# Designing a minibinder against a Verrucomicrobiota WWE domain protein

The target is a WWE domain-containing protein from an unclassified member of the Verrucomicrobiota, and the sequence used here may be just one domain of it. Its binding site combines strands, the loops around them and a little helix, and offers a mix of charged side chains, nonpolar patches and exposed backbone.

Target sequence: MTIVESYAIKQVVTALVLVSSVASQAARSHPLDEDAALALLVRTLKHDRVYAKRISLDCITYDTEETTDAYFQFALREKHDAKCGGDPETSPVVDRYRVYRRAEKIKWWESTDDKWRPYDPAKIR

The starting design is a 91-residue minibinder that meets this site mainly with its first two helices.

Starting sequence: NKKREKLKEELEQLVRDYEYYYKKLEENDDDDDDDIDFFYRVLSRIFKDILAIYSLLNNGKPIKSPKLKDKSMVKFYKDKLDPEVEKILKQ

Computed backbone of the complex, before any changes:
């Protein structure tokens, strides 16, 4: 009685742990929504100091240009106002990024070659 | 039509943005190659956006533009693209 019941309890506990682990991993596989994708992009650019020599991140606005099942495409615009400087009649797009919703990877639009390239802060900087 | 007017407004914005960054290029025509490269990269992006919006306003007919970089792109903008953009904005 005690030995057989002990084995059954261990198998049940093991199965419950595996089920819980699978459920947790499935929850983490949900694609990013727009706010999460933007937060990932902003955090990454800040961490890598991509614009630190040129444009304060407080003086960049983000425009969602395209939404697909696979990615969000963001345009980075210079904010021109009294705090940030620049001509208030202008708001130039300085870069474009795609944030892939499941892979959580970033691509950069290299305008000179008309190509989406893997994010490489040393090249963008 | 409202779609055409929105495209014209976008084109006008792009022209202002191009001229703003072109002034930055002129004001910083010194030896800091990293800043100059960044200015040309931004100008290249705006230039290509202008080409794209122009094509939409011109019934899908683009201005033929070879692959251009830096000073050649700026010269093409001034000599070829800007006059065509001015014409189409008046239509």
């Amino acid at each position: 009685m005690t030995i057989v019941e002990s084995y059954a309890i261990k198998q049940v506990v093991t199965a419950l742990v595996l089920v819980s682990s699978v459920a947790s991993q499935a929850a983490r596989s949900h694609p990013l929504d727009e706010d999460a994708a933007l937060a990932l992009l902003v955090r990454t650019l800040k961490h890598d100091r991509v614009y630190a020599k040129r444009i304060s991140l407080d003086c960049i606005t983000y425009d969602t240009e395209e939404t697909t099942d696979a990615y969000f495409q963001f345009a980075l615009r210079e904010k021109h106002d009294a705090k940030c400087g620049g001509d208030p009649e202008t708001s130039p797009v300085v870069d474009r990024y795609r944030v892939y919703r499941r892979a959580e990877k970033i691509k950069w639009w290299e305008s000179t070659d008309d190509k989406w390239r893997p994010y490489d802060p040393a090249k963008i900087r | 039509n409202k779609k055409r007017e929105k495209l014209k407004e976008e084109l006008e914005q792009l022209v202002r943005d191009y001229e703003y960054y072109y002034k930055k290029l002129e004001e910083n025509d010194d030896d800091d190659d990293d800043d100059i490269d960044f200015f040309y990269r931004v100008l290249s992006r705006i230039f290509k956006d202008i080409l794209a919006i122009y094509s939409l306003l011109n019934n899908g007919k683009p201005i033929k533009s070879p692959k251009l970089k830096d000073k050649s792109m700026v010269k093409f903008y001034k000599d070829k693209l800007d006059p065509e953009v001015e014409k189409i904005l008046k239509q």

Every structure here, like every gain or loss in binding, is a computational estimate and not a measurement. All changes are made in the binder, and each mutant is built on and compared with the running best, which at first is the starting design.

## Helix 2 and the target's strands

Asp35 to Val with Ile46 to Tyr would impair recognition of the target. True?

True, predicted recognition is badly impaired. In helix 2, Asp35 forms a salt bridge with the target's Arg54, while Ile46 only grazes the target's Pro92 and Val93. Valine cannot pair with a charge, and tyrosine may be too bulky for its place. The mutant has no reliable docked structure, so these explanations are inferred from the old contacts.

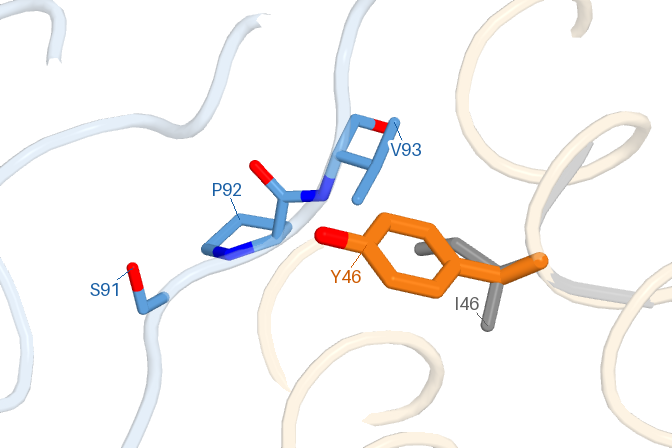
Ile46 to Tyr, overlaid on the earlier pose by the target's Ser91, Pro92 and Val93, with the old side chain gray, the new one orange and target residues blue. Only one of the repeated predictions is pictured each time, with dashes for its possible hydrogen bonds; only those that persist from model to model count as bonds in the text.

Would you keep or drop a mutant with Arg16 to Asn, Asp35 to Glu, Ser44 to Asn and Arg45 to Gln?

Drop it; predicted binding suffers greatly. Arg45 bridges to the target's Asp95, packs against its Val94 and Ser111, and hydrogen-bonds to its Trp109 backbone. Glutamine is shorter and uncharged, so it cannot form that bridge. Asn16 may also fall short of the target's Glu89 backbone, which Arg16 reaches from helix 1. Glu35 keeps its charge and Ser44 has little contact to lose, but neither change can be cleared.

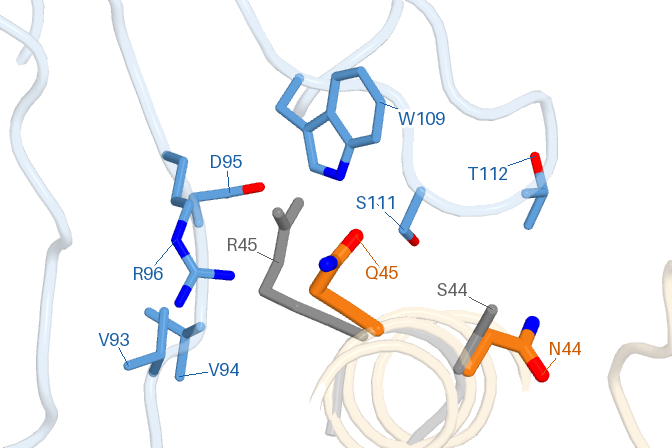
Arg45 to Gln and Ser44 to Asn, overlaid on the earlier pose near the target's Asp95, Ser111 and Thr112.

Can you tell me whether Asp35 to Lys, Arg41 to Ser, Arg45 to Tyr and Ile46 to Val together improve or worsen binding?

They worsen it sharply in the prediction. Lys35 puts a positive charge where the target's Arg54 had an acidic partner, and Tyr45 offers no charge to the target's Asp95. Serine is probably too short to keep Arg41's hydrogen bond to the target's Ile124 backbone. These likely losses obscure any effect of trimming Ile46.

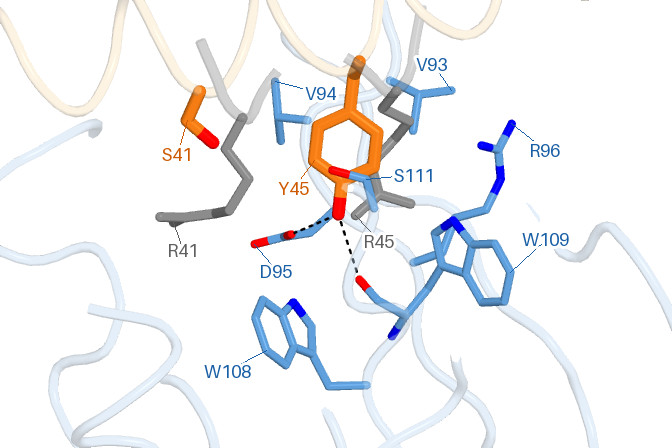
Arg45 to Tyr and Arg41 to Ser near the target's Val94, Asp95 and Trp109.

## Polar contacts along helices 1 and 2

Glu10 to Lys, Arg16 to His, Arg41 to Gln and Arg45 to Asn would together impair recognition. Is that so?

It is; recognition is predicted to fall steeply. Glu10 has no lasting contact, but all three arginines donate hydrogen bonds to the target's backbone, at Glu89, Ile124 and Trp109 respectively. Their replacements can also donate, which suggests that reach and charge matter beyond being polar.

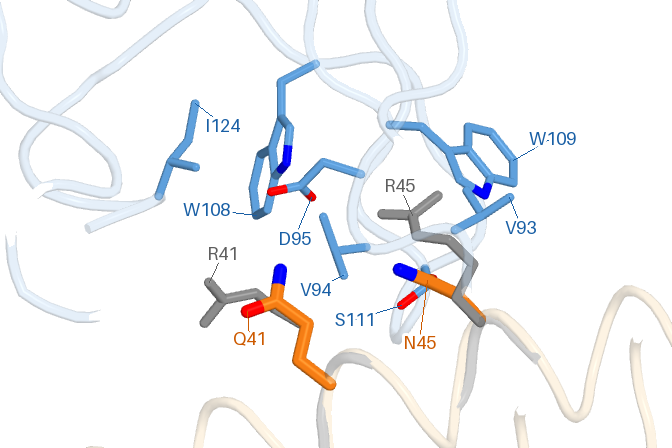
Arg45 to Asn and Arg41 to Gln, overlaid on the earlier pose near the target's Asp95, Trp109 and Ile124.

Is a mutant with Asp17 to Arg and Tyr21 to Lys one to keep or drop?

Drop it; modelled binding is far weaker. In helix 1, Asp17 hydrogen-bonds to the target's Ser91 backbone and rests on its Pro92. Tyr21 hydrogen-bonds to the target's Glu78 and covers its Pro92 and Val94. Arginine cannot accept a hydrogen bond as aspartate does, and lysine, though it might pair with Glu78, lacks a ring for packing.

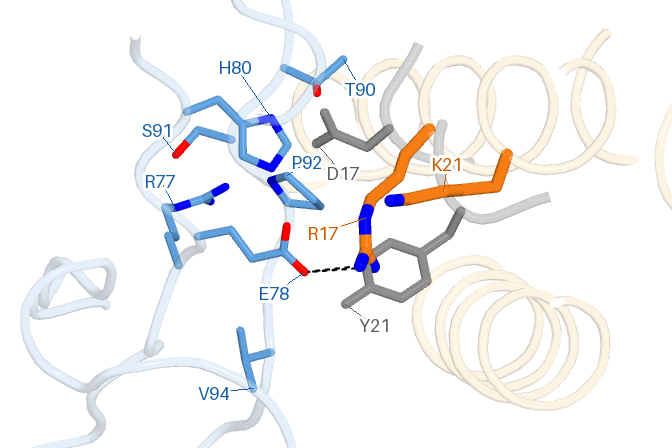
Asp17 to Arg and Tyr21 to Lys beside the target's Glu78, Ser91 and Pro92.

Does combining Asp35 to Gly, Arg41 to Lys, Ser44 to Ala and Lys48 to Glu improve or worsen binding?

It worsens predicted binding considerably. Lys48 bridges to the target's Asp114 and hydrogen-bonds to its Ser111 backbone, and glutamate here may be repelled by Asp114. Gly35 gives up the bridge to the target's Arg54 and may loosen helix 2. The changes at 41 and 44 are milder, though their share is unknown.

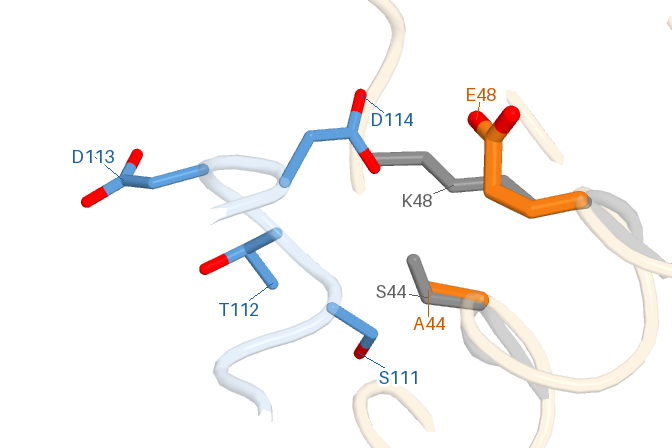
Lys48 to Glu and Ser44 to Ala, overlaid on the earlier pose by the target's Ser111 and Asp114.

Asp33 to Glu with Lys48 to His would impair recognition. True or false?

False; predicted recognition improves, and this mutant becomes the running best. Position 33 has no steady contact before or after. His48 gives up lysine's salt bridge and hydrogen bond, and only brushes the target's Ser111 and Thr112. These contacts do not explain the gain, but they show that the model can do without the bridge to the target's Asp114.

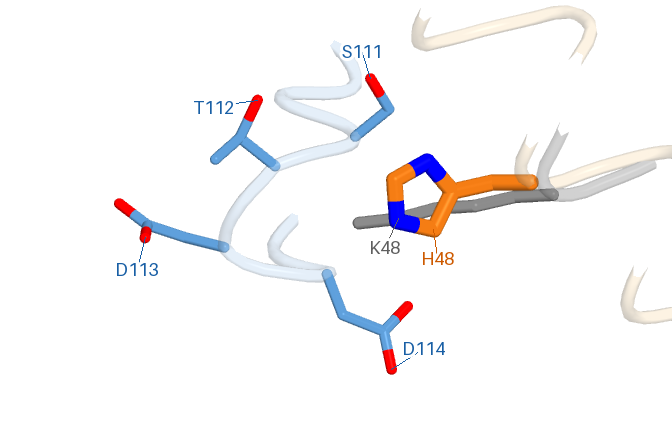
Lys48 to His beside the target's Ser111, Thr112 and Asp114.

## Packing against Arg54, Pro92 and Val94 of the target

Would you keep or drop Phe38 to Trp paired with Arg45 to Ile?

Drop it; computed binding suffers badly. In the running best, Phe38 lies against the target's Arg54 and Ile55, and Arg45 bonds to the target's Val94 backbone while still bridging to its Asp95. Tryptophan keeps an aromatic face but needs more room. Isoleucine can make neither polar contact, although the pair cannot show which change is responsible.

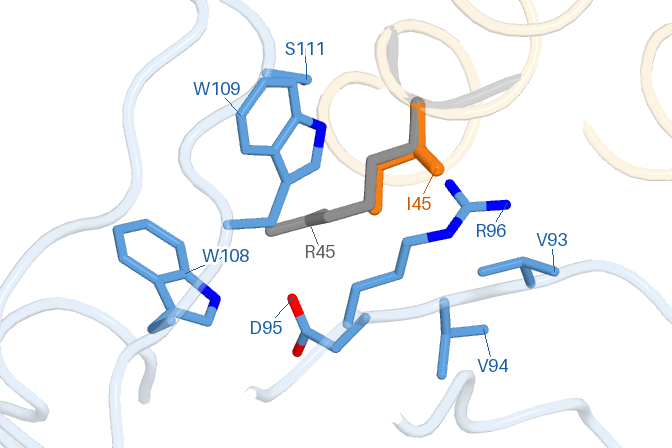
Arg45 to Ile, overlaid on the earlier pose by the target's Val94 and Asp95.

Can you tell me whether Val42 to Leu with Lys69 to Arg helps or hurts binding?

It hurts predicted binding a great deal, conservative as both changes are. Val42 sits against the target's Val94, while Lys69, in a binder loop, scarcely meets the target's Thr112. One reading is that the longer leucine crowds a snug contact and pushes helix 2 away.

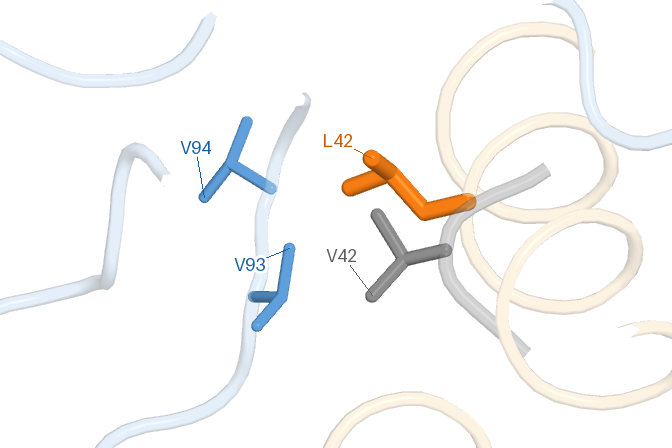
Val42 to Leu next to the target's Val93 and Val94.

Tyr20 to Ala with Arg45 to Ala would impair recognition. True?

True; the predicted loss is large. Tyr20 spreads across the target's His80, Gly86, Asp87, Thr90 and Pro92, a surface that a methyl group cannot cover. Ala45 also forfeits the bridge to the target's Asp95, so both helices probably lose a foothold.

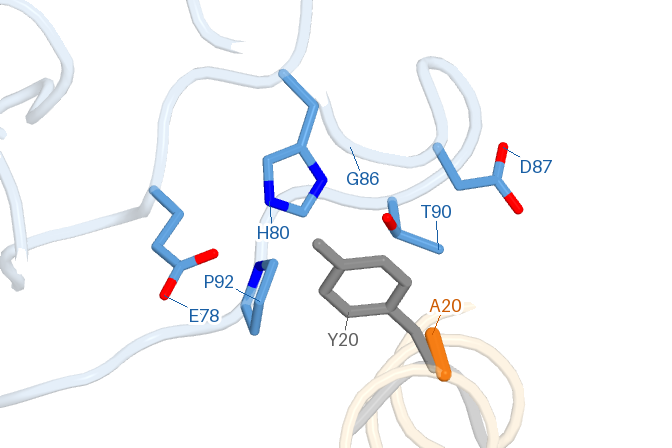
Tyr20 to Ala, overlaid on the earlier pose among the target's His80, Asp87, Thr90 and Pro92.

Should a mutant with Phe38 to Val and Leu68 to Ala be kept or dropped?

Dropped; it is expected to bind much more weakly. Valine is still hydrophobic, but it probably cannot reach the target's Arg54 and Ile55 as the ring does. Leu68, in the loop, has only a glancing contact with the target's Thr112, though shrinking it could disturb the binder's own packing.

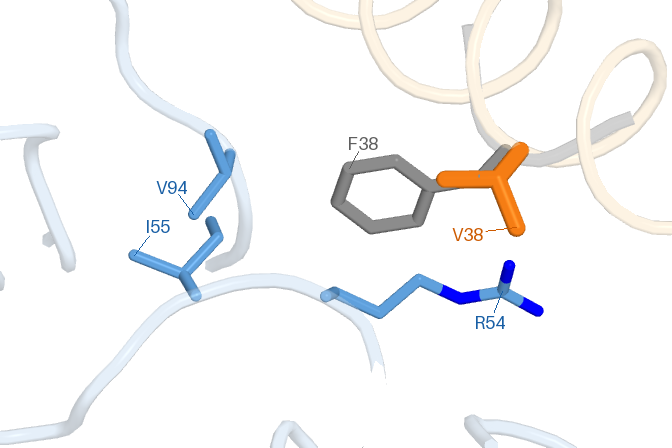
Phe38 to Val, overlaid on the earlier pose by the target's Arg54, Ile55 and Val94.

Do Asp17 to Phe, Asp34 to Glu, Phe38 to Lys and Asp49 to Ser together improve or worsen binding?

They worsen it severely in the model. Phe17 has no side-chain acceptor for the target's Ser91 backbone, Lys38 brings a like charge toward the target's Arg54, and Ser49 cannot keep the salt bridge to the target's Arg96. Position 34 binds Arg54 through its own backbone, so glutamate there is a less obvious suspect.

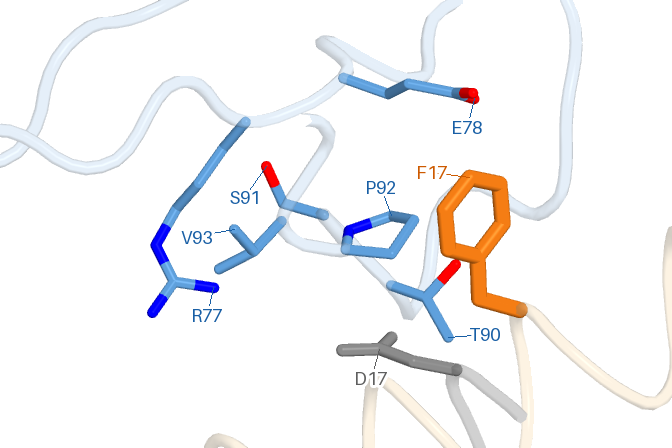
Asp17 to Phe near the target's Thr90, Ser91 and Pro92.

Leu14 to Val, Asp34 to Ser, Phe38 to Trp and Ile53 to Val would together impair recognition. Is that true?

Not true; recognition is predicted to improve, and all four changes pass into the running best. Trp38 still lies on the target's Arg54 and trades phenylalanine's contact with Ile55 for the target's Tyr51 and Val94. Ser34 keeps the backbone hydrogen bond to Arg54, and positions 14 and 53 make no steady contact before or after. The broader ring is a plausible source of the gain, though it is not tested alone. The result also suggests that Ile45 was the trouble in the earlier Trp38 mutant.

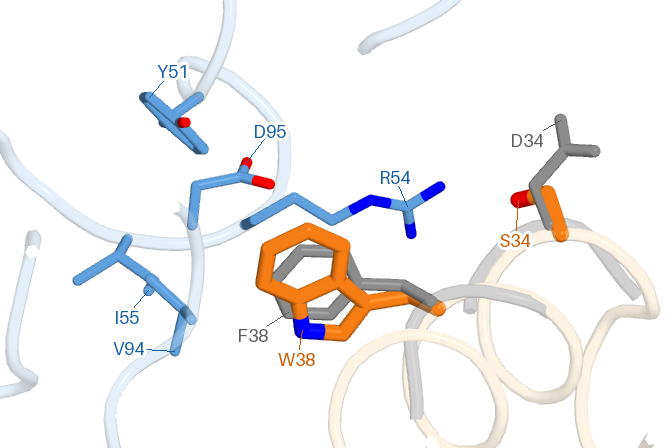
Phe38 to Trp and Asp34 to Ser beside the target's Tyr51, Arg54 and Val94.

Would you keep or drop the combination of Glu26 to Lys, Ser34 to Asp, Trp38 to Ile and Asp49 to Gln?

Drop it; predicted binding falls a long way. Isoleucine is unlikely to span the target's Tyr51, Arg54 and Val94 as tryptophan does, and neutral Gln49 cannot form a salt bridge with the target's Arg96. Glu26 has no steady contact, and Asp34 restores a residue that earlier designs accommodate.

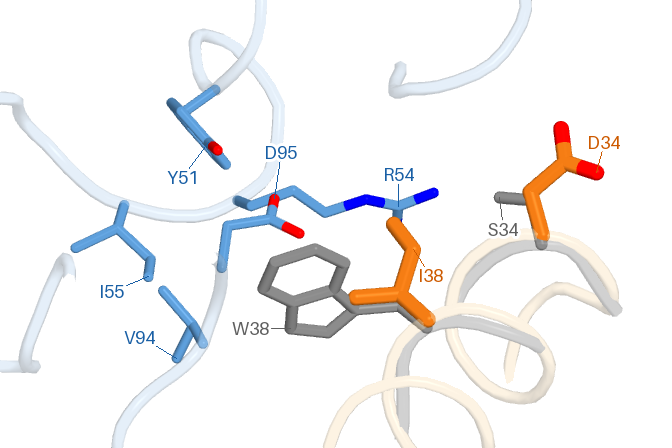
Trp38 to Ile and Ser34 to Asp, overlaid on the earlier pose by the target's Tyr51, Arg54 and Val94.

## The target's loops and its Asp95 and Arg96

Can you tell me whether Tyr20 to Arg, Ser34 to Asp, Asp49 to Val and Lys67 to Arg improve or worsen binding?

Together they make computed binding far worse. Arginine probably cannot reproduce Tyr20's fit against the target's His80 and the loop beyond it, and Val49 leaves the target's Arg96 without its partner. Arg67 could in principle keep the bridge that Lys67 makes to the target's Asp113, and Asp34 its backbone bond, but no dependable structure confirms either.

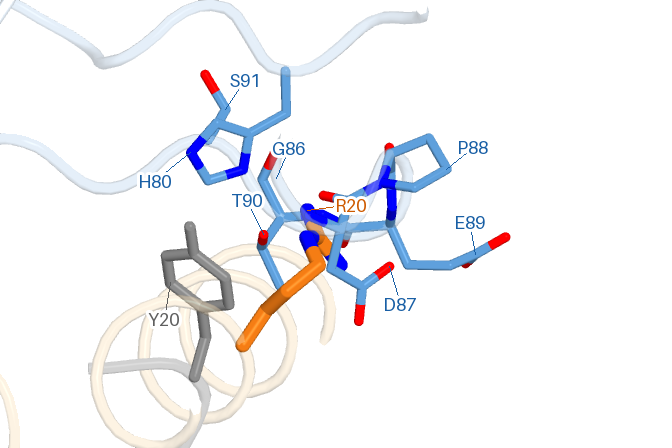
Tyr20 to Arg, overlaid on the earlier pose near the target's His80, Asp87 and Thr90.

Asp30 to Lys with Arg45 to Ile would impair recognition. True?

True, and heavily so in the prediction. Asp30 sits in a loop with no steady target contact. Suspicion therefore falls on Ile45, which can neither bridge to the target's Asp95 nor donate a side-chain hydrogen bond to its Val94 backbone.

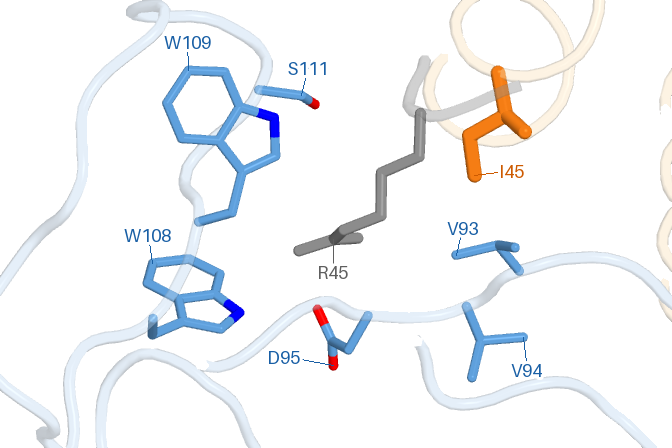
Arg45 to Ile, overlaid on the earlier pose near the target's Val94, Asp95 and Trp109.

Would you keep or drop Arg45 to Ile combined with Glu86 to Lys?

Drop it; expected binding is much poorer. Glu86, in helix 3, makes no lasting contact with the target. Ile45 has now fared badly with three different companions, which points to the loss of arginine's bonds to the target's Val94 and Asp95 as the shared cause.

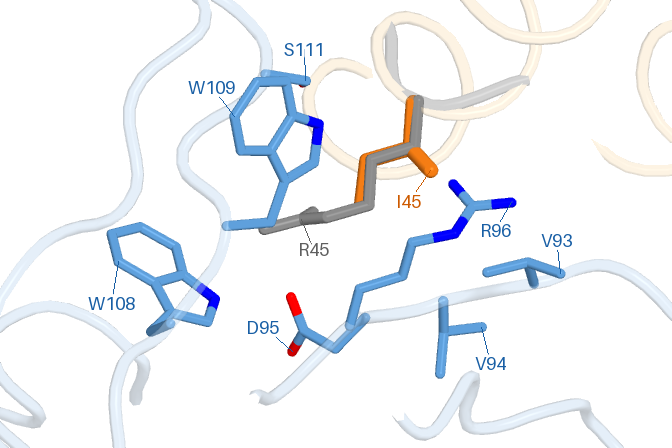
Arg45 to Ile, overlaid on the earlier pose near the target's Asp95, Arg96 and Ser111.

Do Tyr21 to Met, Arg45 to Asp, Ile46 to Ala and Lys67 to Leu together improve or worsen binding?

They worsen predicted binding drastically. Asp45 would face the like-charged Asp95 of the target, Met21 lacks the hydroxyl that bonds to the target's Glu78, and Leu67 cannot bridge to the target's Asp113. Ala46 also shrinks a residue that lightly meets the target's Pro92 and Val93. Any of these may contribute.

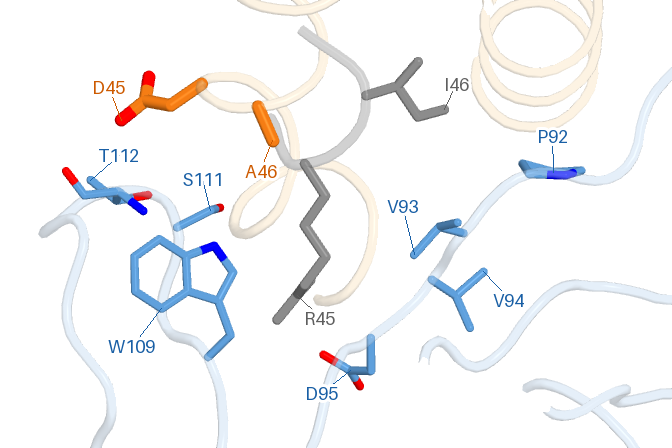
Arg45 to Asp and Ile46 to Ala, overlaid on the earlier pose by the target's Pro92, Val93 and Asp95.

## The whole interface

The best design overall carries Leu14 to Val, Asp33 to Glu, Asp34 to Ser, Phe38 to Trp, Lys48 to His and Ile53 to Val. It is predicted to bind better than the starting design, and its interface is modelled with confidence.

Final sequence: NKKREKLKEELEQVVRDYEYYYKKLEENDDDDESDIDWFYRVLSRIFHDILAVYSLLNNGKPIKSPKLKDKSMVKFYKDKLDPEVEKILKQ

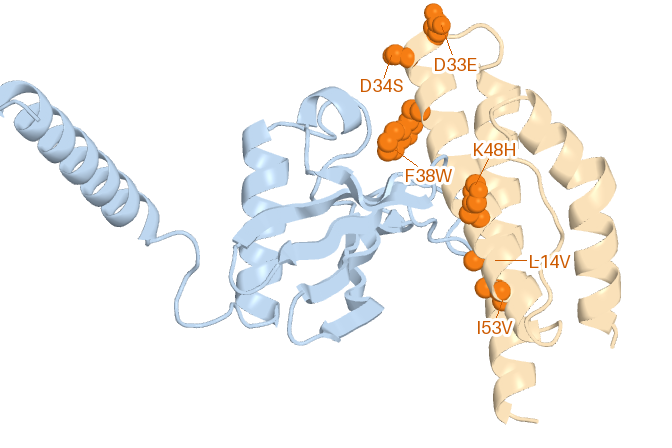
The final complex, with the target pale blue, the binder pale orange and side chains that differ from the start as orange spheres.

So what does this target want from a binder?

On helix 2, the predictions favor arginine at 45, long and positive enough to engage both the target's Asp95 and nearby backbone. They favor aspartates at 35 and 49, opposite the target's Arg54 and Arg96. For packing, they favor a large aromatic at 38, tryptophan in the best design, and a compact valine at 42 against the target's Val94. Arg41, Ser44 and the loop's Lys67 add polar links to the target's Ile124, Ser111 and Asp113, while position 48 needs no salt bridge.

On helix 1, the predictions favor tyrosines at 20 and 21, covering the target's His80, Pro92 and Glu78. Gln13, Arg16 and Asp17 supply hydrogen bonds to the target's backbone at Glu89 and Ser91.

The predictions weigh against replacing Arg45, giving up the aromatic rings, removing or reversing the charges at 35 and 49, and perhaps enlarging position 42. Since every mutant combines changes, these preferences are inferences, with the strongest support at position 45.